# A nanobody against a putative phosphatase from Alteromonadales

The target phosphatase: MNIHPFETLALSNGAKLLFTPCPGTKAVNLEQSILQLKQQGVSMLLTLMFDKEMLENNAIKLPLLCHKYKIQWLQLPIIDDEAPQEAFHQEWQKKKDRILNEIKNKGVVAVHCKGGTGRTGTVISLLLLQLGWSADKIKQEVQLIKPKALRIQKQINYLNSQLKNSADKF

The starting nanobody: QVQLQESGGGLVQPGGSLRLSCAASGSIDDILLTGWYRQAPGKQRELVAAIYSSGYTYYADSVKGRFTISRDNAKNTVYLQMNSLKPEDTAVYYCTALDEDTQKLYWGQGTQVTVSS

Structure prediction before any mutation:
């Protein structure tokens, strides 16, 4: 059976954060990818792609497919290989509490960009910062799961700018 | 809550044209997309066209090049221009809107389009 790939970071409260590439761009089509994520217990999918990038990857129907399978779909777009910028921050301000509450209620939150590594690793790291993790712990755990995550300097600089303690660095 | 009101359906000969309208009202600030589904007798509903808040559009293969979706933001109205209509386009057409905040897909009441000689 062909499987839409994902990697799991399990949290101590029973919640899970999934790294995954863009649904429909791997072994199975878009709808099958969403069905398989639902079967893994995913209740929320964060899309880190602009609508143009979604269209280019035949994923523009994601919001409707997520609705069909009762997955909350939230878009927080980031330009590929860049740090989060104004478009991301506007959505983050509106959606941050909903995302964090899903995690605190033991939800399974999948996060994707095109490849599921750079932008995805950055946003999962940001979520872990909000949950009180240190930068050292985040880097260790995220890179254990996705060795190529947290390698783009602009994304590292962004995460460091989000720290409350300057001695705690990515 | 989002209310959707369709208009513009009717009976038309093959090759003819119709323009459907969908006026949205209520709590519309968080609409991600507005679209048109259709349902022919004995068939499942299918997505025909959608227009996203970003302005990007989607069309089903069966209507590409014949149907055009557009939006008038001042009137909160989405249009489906249907040209070169075929008997296979006969269906009830439903306006839909997906609201990001509520995570609900809202539906209009539907308007009948019949393409027949």
């Amino acid at each position: 059976m062909n499987i839409h790939p994902f990697e799991t970071l399990a949290l101590s409260n029973g919640a899970k954060l999934l790294f995954t590439p863009c649904p429909g761009t791997k072994a199975v089509n878009l709808e099958q990818s969403i069905l398989q994520l639902k079967q893994q217990g995913v209740s929320m999918l964060l899309t880190l792609m602009f609508d143009k990038e979604m269209l280019e990857n035949n994923a523009i129907k994601l919001p409707l497919l997520c609705h069909k399978y009762k997955i909350q779909w939230l878009q927080l777009p980031i330009i590929d290989d860049e740090a989060p910028q104004e478009a991301f921050h506007q959505e983050w301000q509106k959606k941050k509490d909903r995302i964090l509450n899903e995690i605190k209620n033991k939800g399974v939150v999948a996060v994707h960009c095109k490849g599921g590594t750079g932008r995805t690793g950055t946003v999962i790291s940001l979520l872990l910062l909000q949950l009180g993790w240190s930068a050292d712990k985040i880097k260790q755990e995220v890179q254990l799961i996705k060795p190529k995550a947290l390698r783009i300097q602009k994304q590292i600089n962004y995460l460091n700018s989000q720290l409350k303690n300057s001695a705690d660095k990515f | 809550q989002v209310q959707l009101q369709e208009s513009g359906g009717g009976l038309v000969q093959p090759g003819g044209s119709l323009r459907l309208s969908c006026a949205a009202s209520g709590s519309i600030d968080d609409i991600l997309l507005t679209g048109w589904y259709r349902q022919a007798p004995g068939k499942q509903r299918e997505l025909v066209a959608a227009i996203y808040s970003s302005g990007y559009t989607y069309y089903a293969d069966s209507v590409k090049g014949r149907f055009t979706i557009s939006r008038d933001n001042a009137k909160n109205t989405v249009y489906l221009q249907m040209n070169s209509l075929k008997p296979e386009d006969t269906a009830v057409y439903y306006c839909t809107a997906l609201d990001e905040d509520t995570q609900k897909l809202y539906w209009g009441q539907g308007t009948q389009v019949t393409v027949s000689s």

Every structure and every effect on binding described here comes from computation, with nothing measured. Residues are numbered sequentially along each chain, not by an antibody scheme.

The site is mostly helical. The target offers a largely nonpolar patch at I60, P63 and L64, with D51, L55, K61 and H67 nearby, strand residues Q72 and W73, and a charged group of E91, K95 and R98. The binder's CDR1 rests on P63, L64 and W73, CDR2 covers the region from D51 to P63, and CDR3 reaches from P63 to the charged group. Each step changes the parent, the best design so far.

## 1. E100D + K104D

Binding after E100D + K104D is predicted to be about the same. The shorter acid in CDR3 keeps the salt bridge to target K95 and stays near the like charge of E91, but gives up packing on K95 and a backbone hydrogen bond to R98. Binder position 104 only grazes target H67 with either charge. The starting design remains the parent.

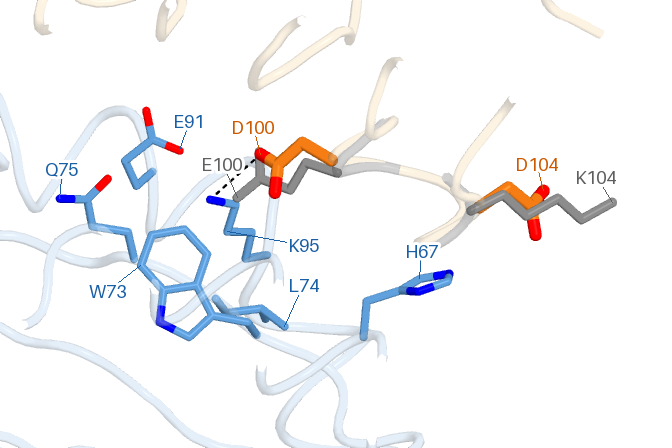
E100D + K104D near target H67, E91 and K95, with old side chains gray, new ones orange and target residues blue. Only one of the repeated predictions is pictured each time, with dashes for its possible hydrogen bonds; the text goes by what most predictions agree on, which may be fewer bonds.

## 2. Y58I + D101V

With Y58I + D101V, the modelled association seems to deteriorate. Isoleucine in CDR2 still packs on target I60 and K61, while valine in CDR3 keeps the backbone hydrogen bond to R98 without the salt bridge. Binder L98 also leaves target H67, and binder E100 trades its bond to R98 for one to the Q75 backbone. A nonpolar side chain may suit the arginine's surroundings poorly, though the changes are not separated. Neither is kept.

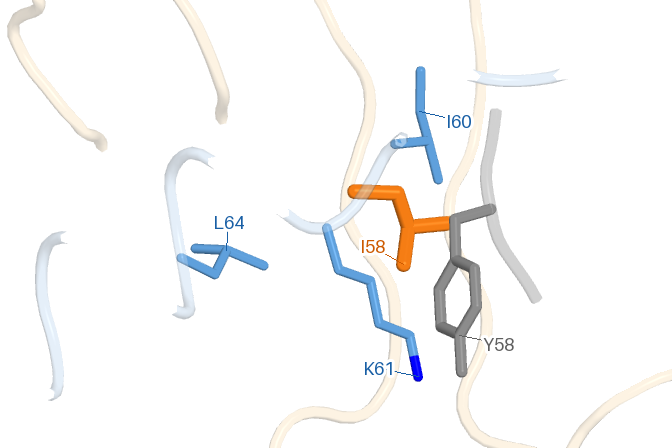
Y58I beside target I60, K61 and L64.

## 3. L33V + Y56F

As a result of L33V + Y56F, predicted affinity decreases. The shorter valine in CDR1 touches target L64 but no longer reaches P63. Phenylalanine in CDR2 preserves the packing on target D51, K52 and L55, so thinner coverage of the proline is a plausible cost. The parent stays.

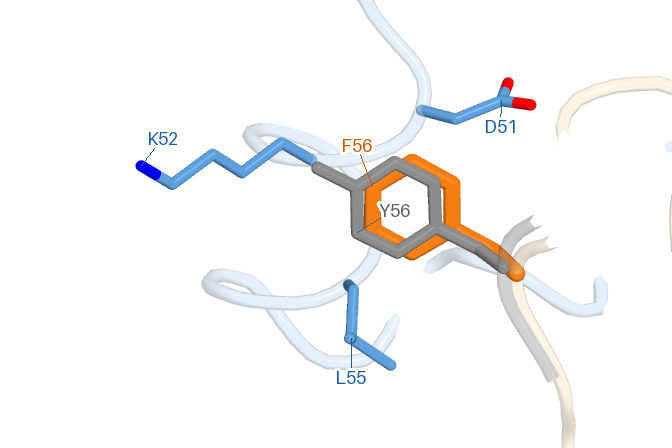
Y56F beside target D51, K52 and L55.

## 4. Y52N + S54T + D101E + L105R

For Y52N + S54T + D101E + L105R, the prediction is far worse, and no reliable pose emerges. In the parent, these binder positions hydrogen-bond to the target's I60 backbone and D51, pair with R98, and pack on H67. With both CDR2 and CDR3 altered, the cause cannot be located, and the set is dropped.

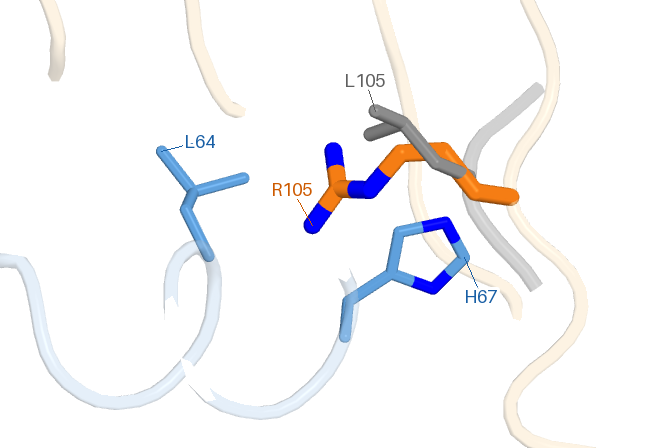
L105R near target L64 and H67, laid onto the parent's pose.

## 5. L33E + Y56H + Y58F + D101E

What happens to predicted binding with L33E + Y56H + Y58F + D101E is that it falls sharply. The binder has no dependable placement. Glutamate brings a charge to where binder L33 packs on target P63 and L64, a possible burial penalty, but three other contact residues change too. None is kept.

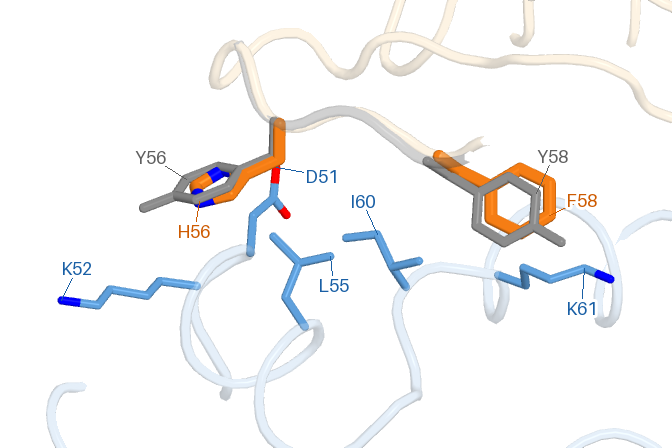
Y56H + Y58F near target D51, L55, I60 and K61.

## 6. Y52K + S54D + Y58L + L98G

Binding after Y52K + S54D + Y58L + L98G is predicted to be much weaker, with the pose uncertain. Binder S54 had hydrogen-bonded to target D51, which an aspartate could repel. Glycine removes the CDR3 side chain that covered target P63 and H67. Either might contribute, and the parent stands.

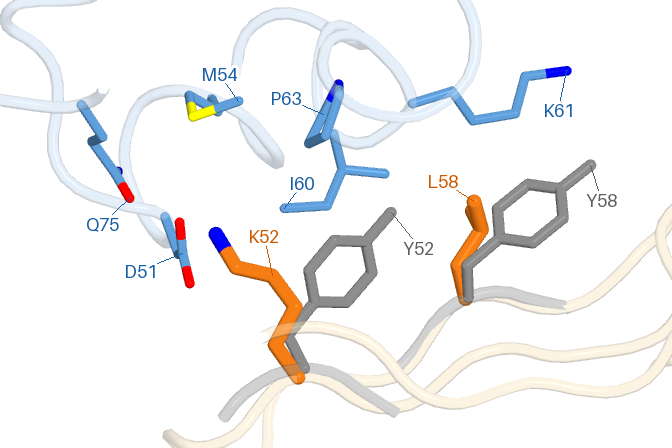
Y52K + Y58L near target D51, I60, K61 and P63, laid onto the parent's pose.

## 7. L32P + Y56N + T57W + E100L

With L32P + Y56N + T57W + E100L, the modelled association seems to deteriorate greatly. No trustworthy pose remains, and the set is discarded. Leucine cannot reproduce binder E100's salt bridge to target K95, and proline may distort CDR1 where it packed on target W73.

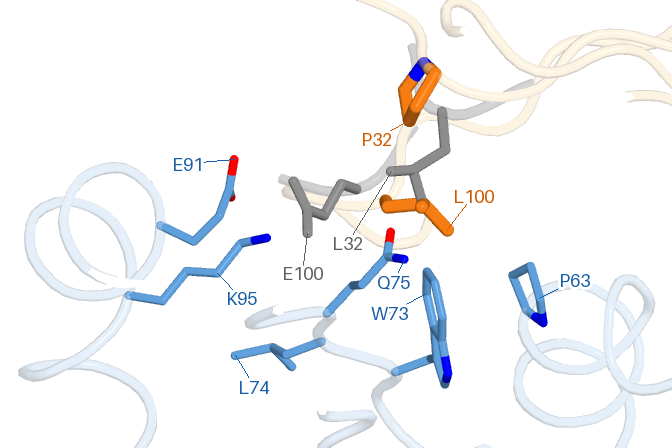
E100L + L32P near target P63, W73, E91 and K95.

## 8. Y52N + Y58A

As a result of Y52N + Y58A, predicted affinity roughly holds. Asparagine loses the hydrogen bond to the target's I60 backbone and the packing on I60 and P63. Alanine keeps I60 but loses K61. Meanwhile binder Y56 gains target I60 and binder L98 gains target L64, which may compensate. Neither tyrosine appears indispensable, but the parent is retained.

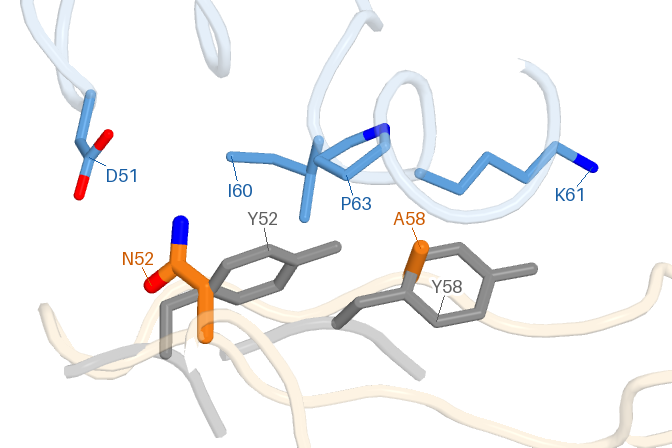
Y52N + Y58A near target D51, I60, K61 and P63.

## 9. L98K + K104P

For L98K + K104P, the prediction is far worse, with no settled pose. Lysine puts a charge where binder L98 packed on target P63 and H67, and proline restricts the CDR3 backbone. Poor packing or a reshaped loop could be responsible. Both changes are dropped.

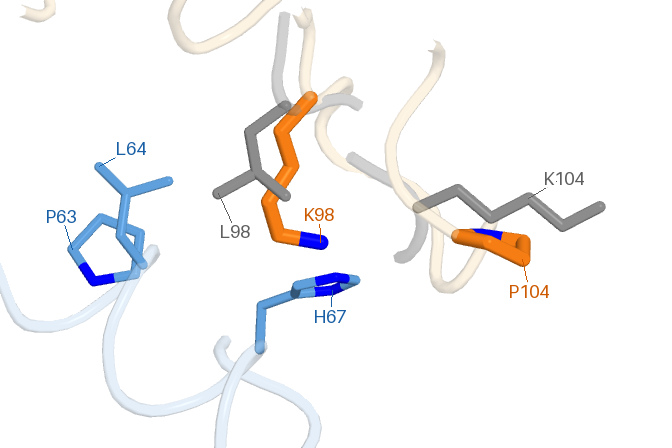
L98K + K104P near target P63, L64 and H67.

## 10. Y56T + E100D

What happens to predicted binding with Y56T + E100D is that it goes up. Threonine packs on target D51 but releases K52 and L55. Aspartate again keeps the salt bridge to target K95 while shedding other contacts. The neutral result of step 1 points tentatively to the threonine, although K104D was also present there. The contacts do not explain the gain. This variant becomes the parent.

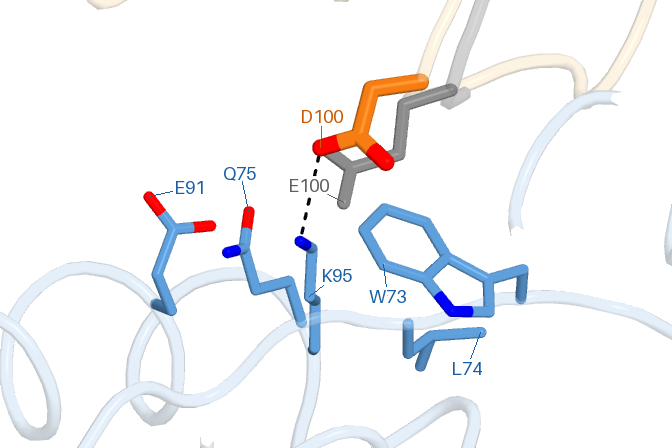
E100D near target W73, E91 and K95.

## 11. Y52V + L98F + Q103E + L105I

Binding after Y52V + L98F + Q103E + L105I is predicted to be much weaker, and the placement is unreliable. Valine cannot donate the tyrosine's hydrogen bond to the target's I60 backbone. The other changes alter CDR3 along target P63, H67, Q72 and W73, where the parent's glutamine bonds to the W73 backbone. Glutamate lacks that side-chain donor. None is adopted.

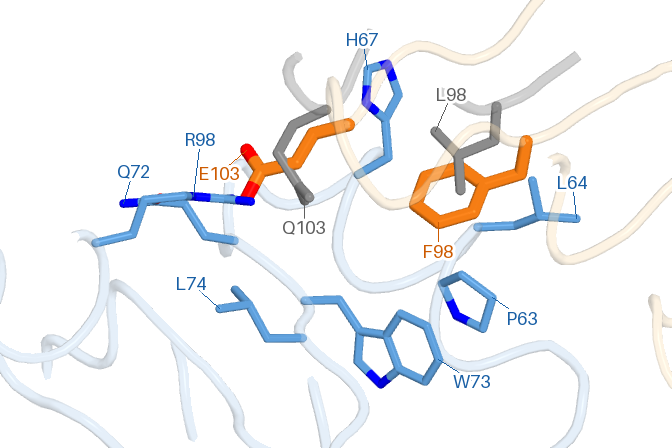
Q103E + L98F near target P63, H67, Q72 and W73.

## 12. L32M + Y52V + S54P + L105I

With L32M + Y52V + S54P + L105I, the modelled association seems to deteriorate severely, leaving no credible pose. Proline removes the hydroxyl that binder S54 offered target D51 and may bend CDR2. Y52V and L105I recur from step 11, so they too are suspect. The parent is unchanged.

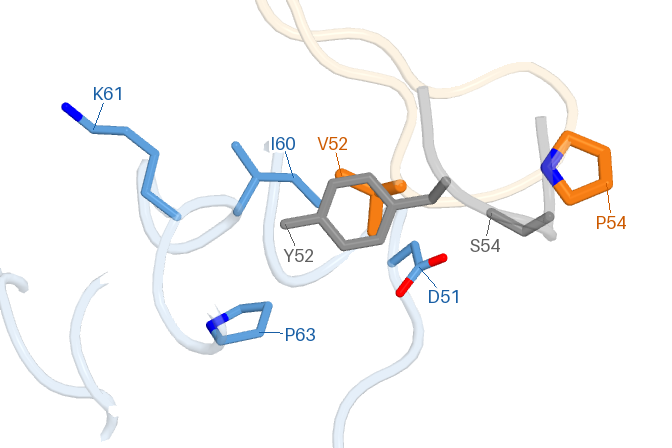
Y52V + S54P near target D51, I60 and P63, laid onto the parent's pose.

## 13. L33F + Y52E + Y58R + L98Y

As a result of L33F + Y52E + Y58R + L98Y, predicted affinity decreases steeply, and the pose is unresolved. Rings replace two binder leucines that packed on target P63 and may crowd it. The new charges could also meet like charges at target D51 and K61. The set is discarded.

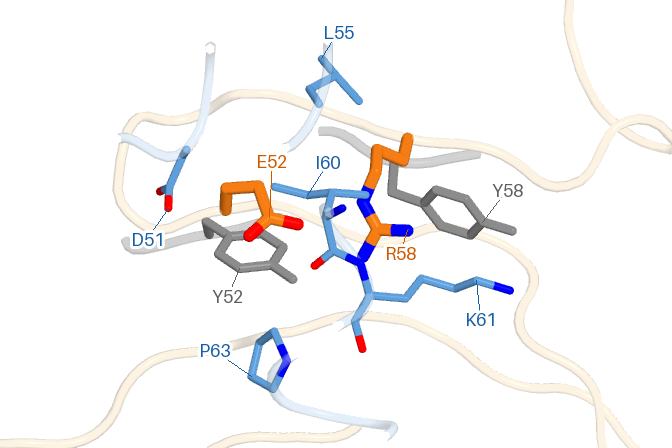
Y52E + Y58R near target D51, I60 and K61, laid onto the parent's pose.

## 14. T56S + T57R + Y58F + L98F

For T56S + T57R + Y58F + L98F, the prediction is far worse. Serine merely brushes target D51, where threonine packed, and binder F98 keeps target P63 but loses H67. Binder position 57 still only skims target L55, and F58 retains I60 and K61. The lost packing may matter, but scarcely accounts for so large a drop. The parent stays.

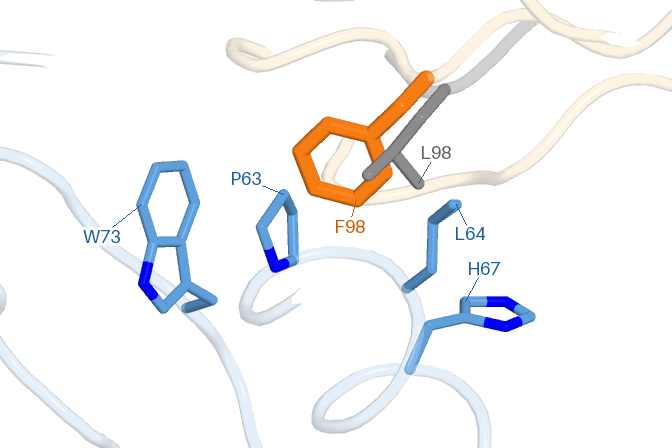
L98F beside target P63, L64 and H67.

## 15. I28T + T34I + D101N + K104D

What happens to predicted binding with I28T + T34I + D101N + K104D is that it goes up. The two CDR1 positions make no lasting target contact before or after, and binder position 104 still only grazes target H67. Asparagine keeps the backbone hydrogen bond to target R98 without the salt bridge, while binder Y52 slips off target P63. The contacts leave the gain unexplained, but the salt bridge appears dispensable. All four changes enter the parent.

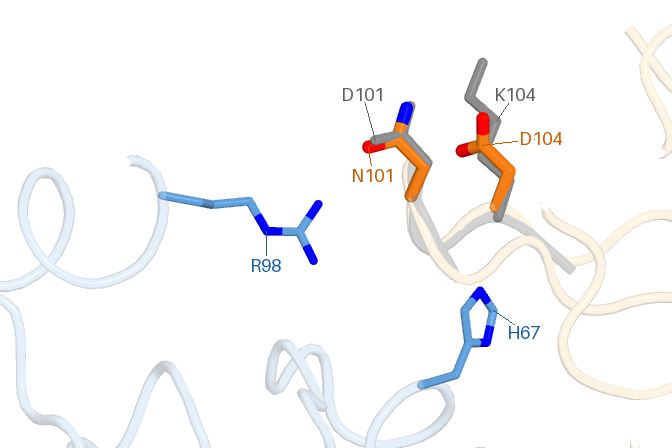
D101N + K104D near target H67 and R98.

## 16. T56W + L105H

Binding after T56W + L105H is predicted to be much weaker, with no convincing pose. Tryptophan may fit poorly where threonine packs on target D51 and I60, although tyrosine was accommodated earlier. Histidine replaces a nonpolar contact with target H67. The effects cannot be separated, and neither change is kept.

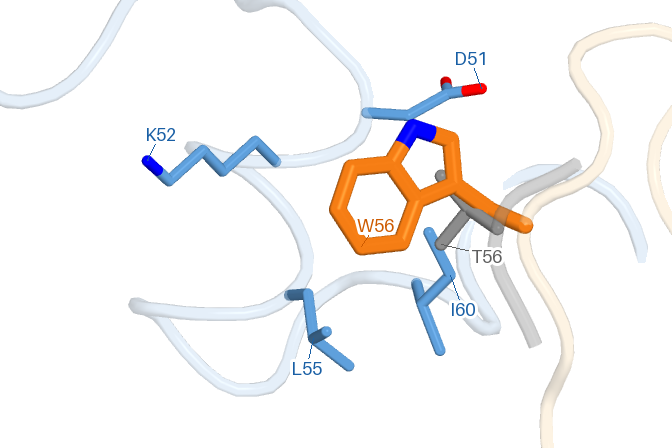
T56W near target D51, K52, L55 and I60.

## What the target wants

The best design comes from step 15 and carries I28T + T34I + Y56T + E100D + D101N + K104D. It is predicted to bind far better than the start, through a confidently modelled interface.

Its sequence: QVQLQESGGGLVQPGGSLRLSCAASGSTDDILLIGWYRQAPGKQRELVAAIYSSGTTYYADSVKGRFTISRDNAKNTVYLQMNSLKPEDTAVYYCTALDDNTQDLYWGQGTQVTVSS

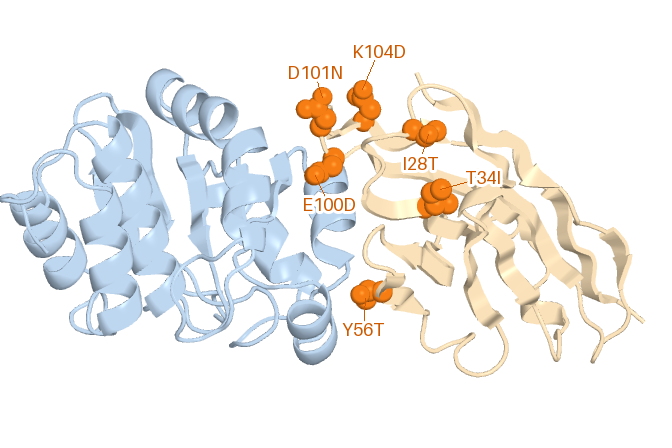
The final complex, with the target pale blue, the binder pale orange and side chains that differ from the start as orange spheres.

The predictions favor aliphatic packing in the middle of the site, with binder leucines 32, 33, 47, 98 and 105 covering target P63, L64, H67 and W73. In CDR2 they favor serine at 54 bonding to target D51 and threonine at 56 against D51 and I60. The tyrosines at 52 and 58 cover target I60 but tolerate joint replacement by smaller residues.

In CDR3, the favored arrangement is an acid at 100 paired with target K95, a polar but not necessarily charged residue at 101 beside R98, and glutamine at 103 bonding to the W73 backbone.

The predictions argue against shortening or charging binder L33, replacing L98, and putting proline into the contact loops. These warnings are inferences from combined changes, as no step tests one change alone.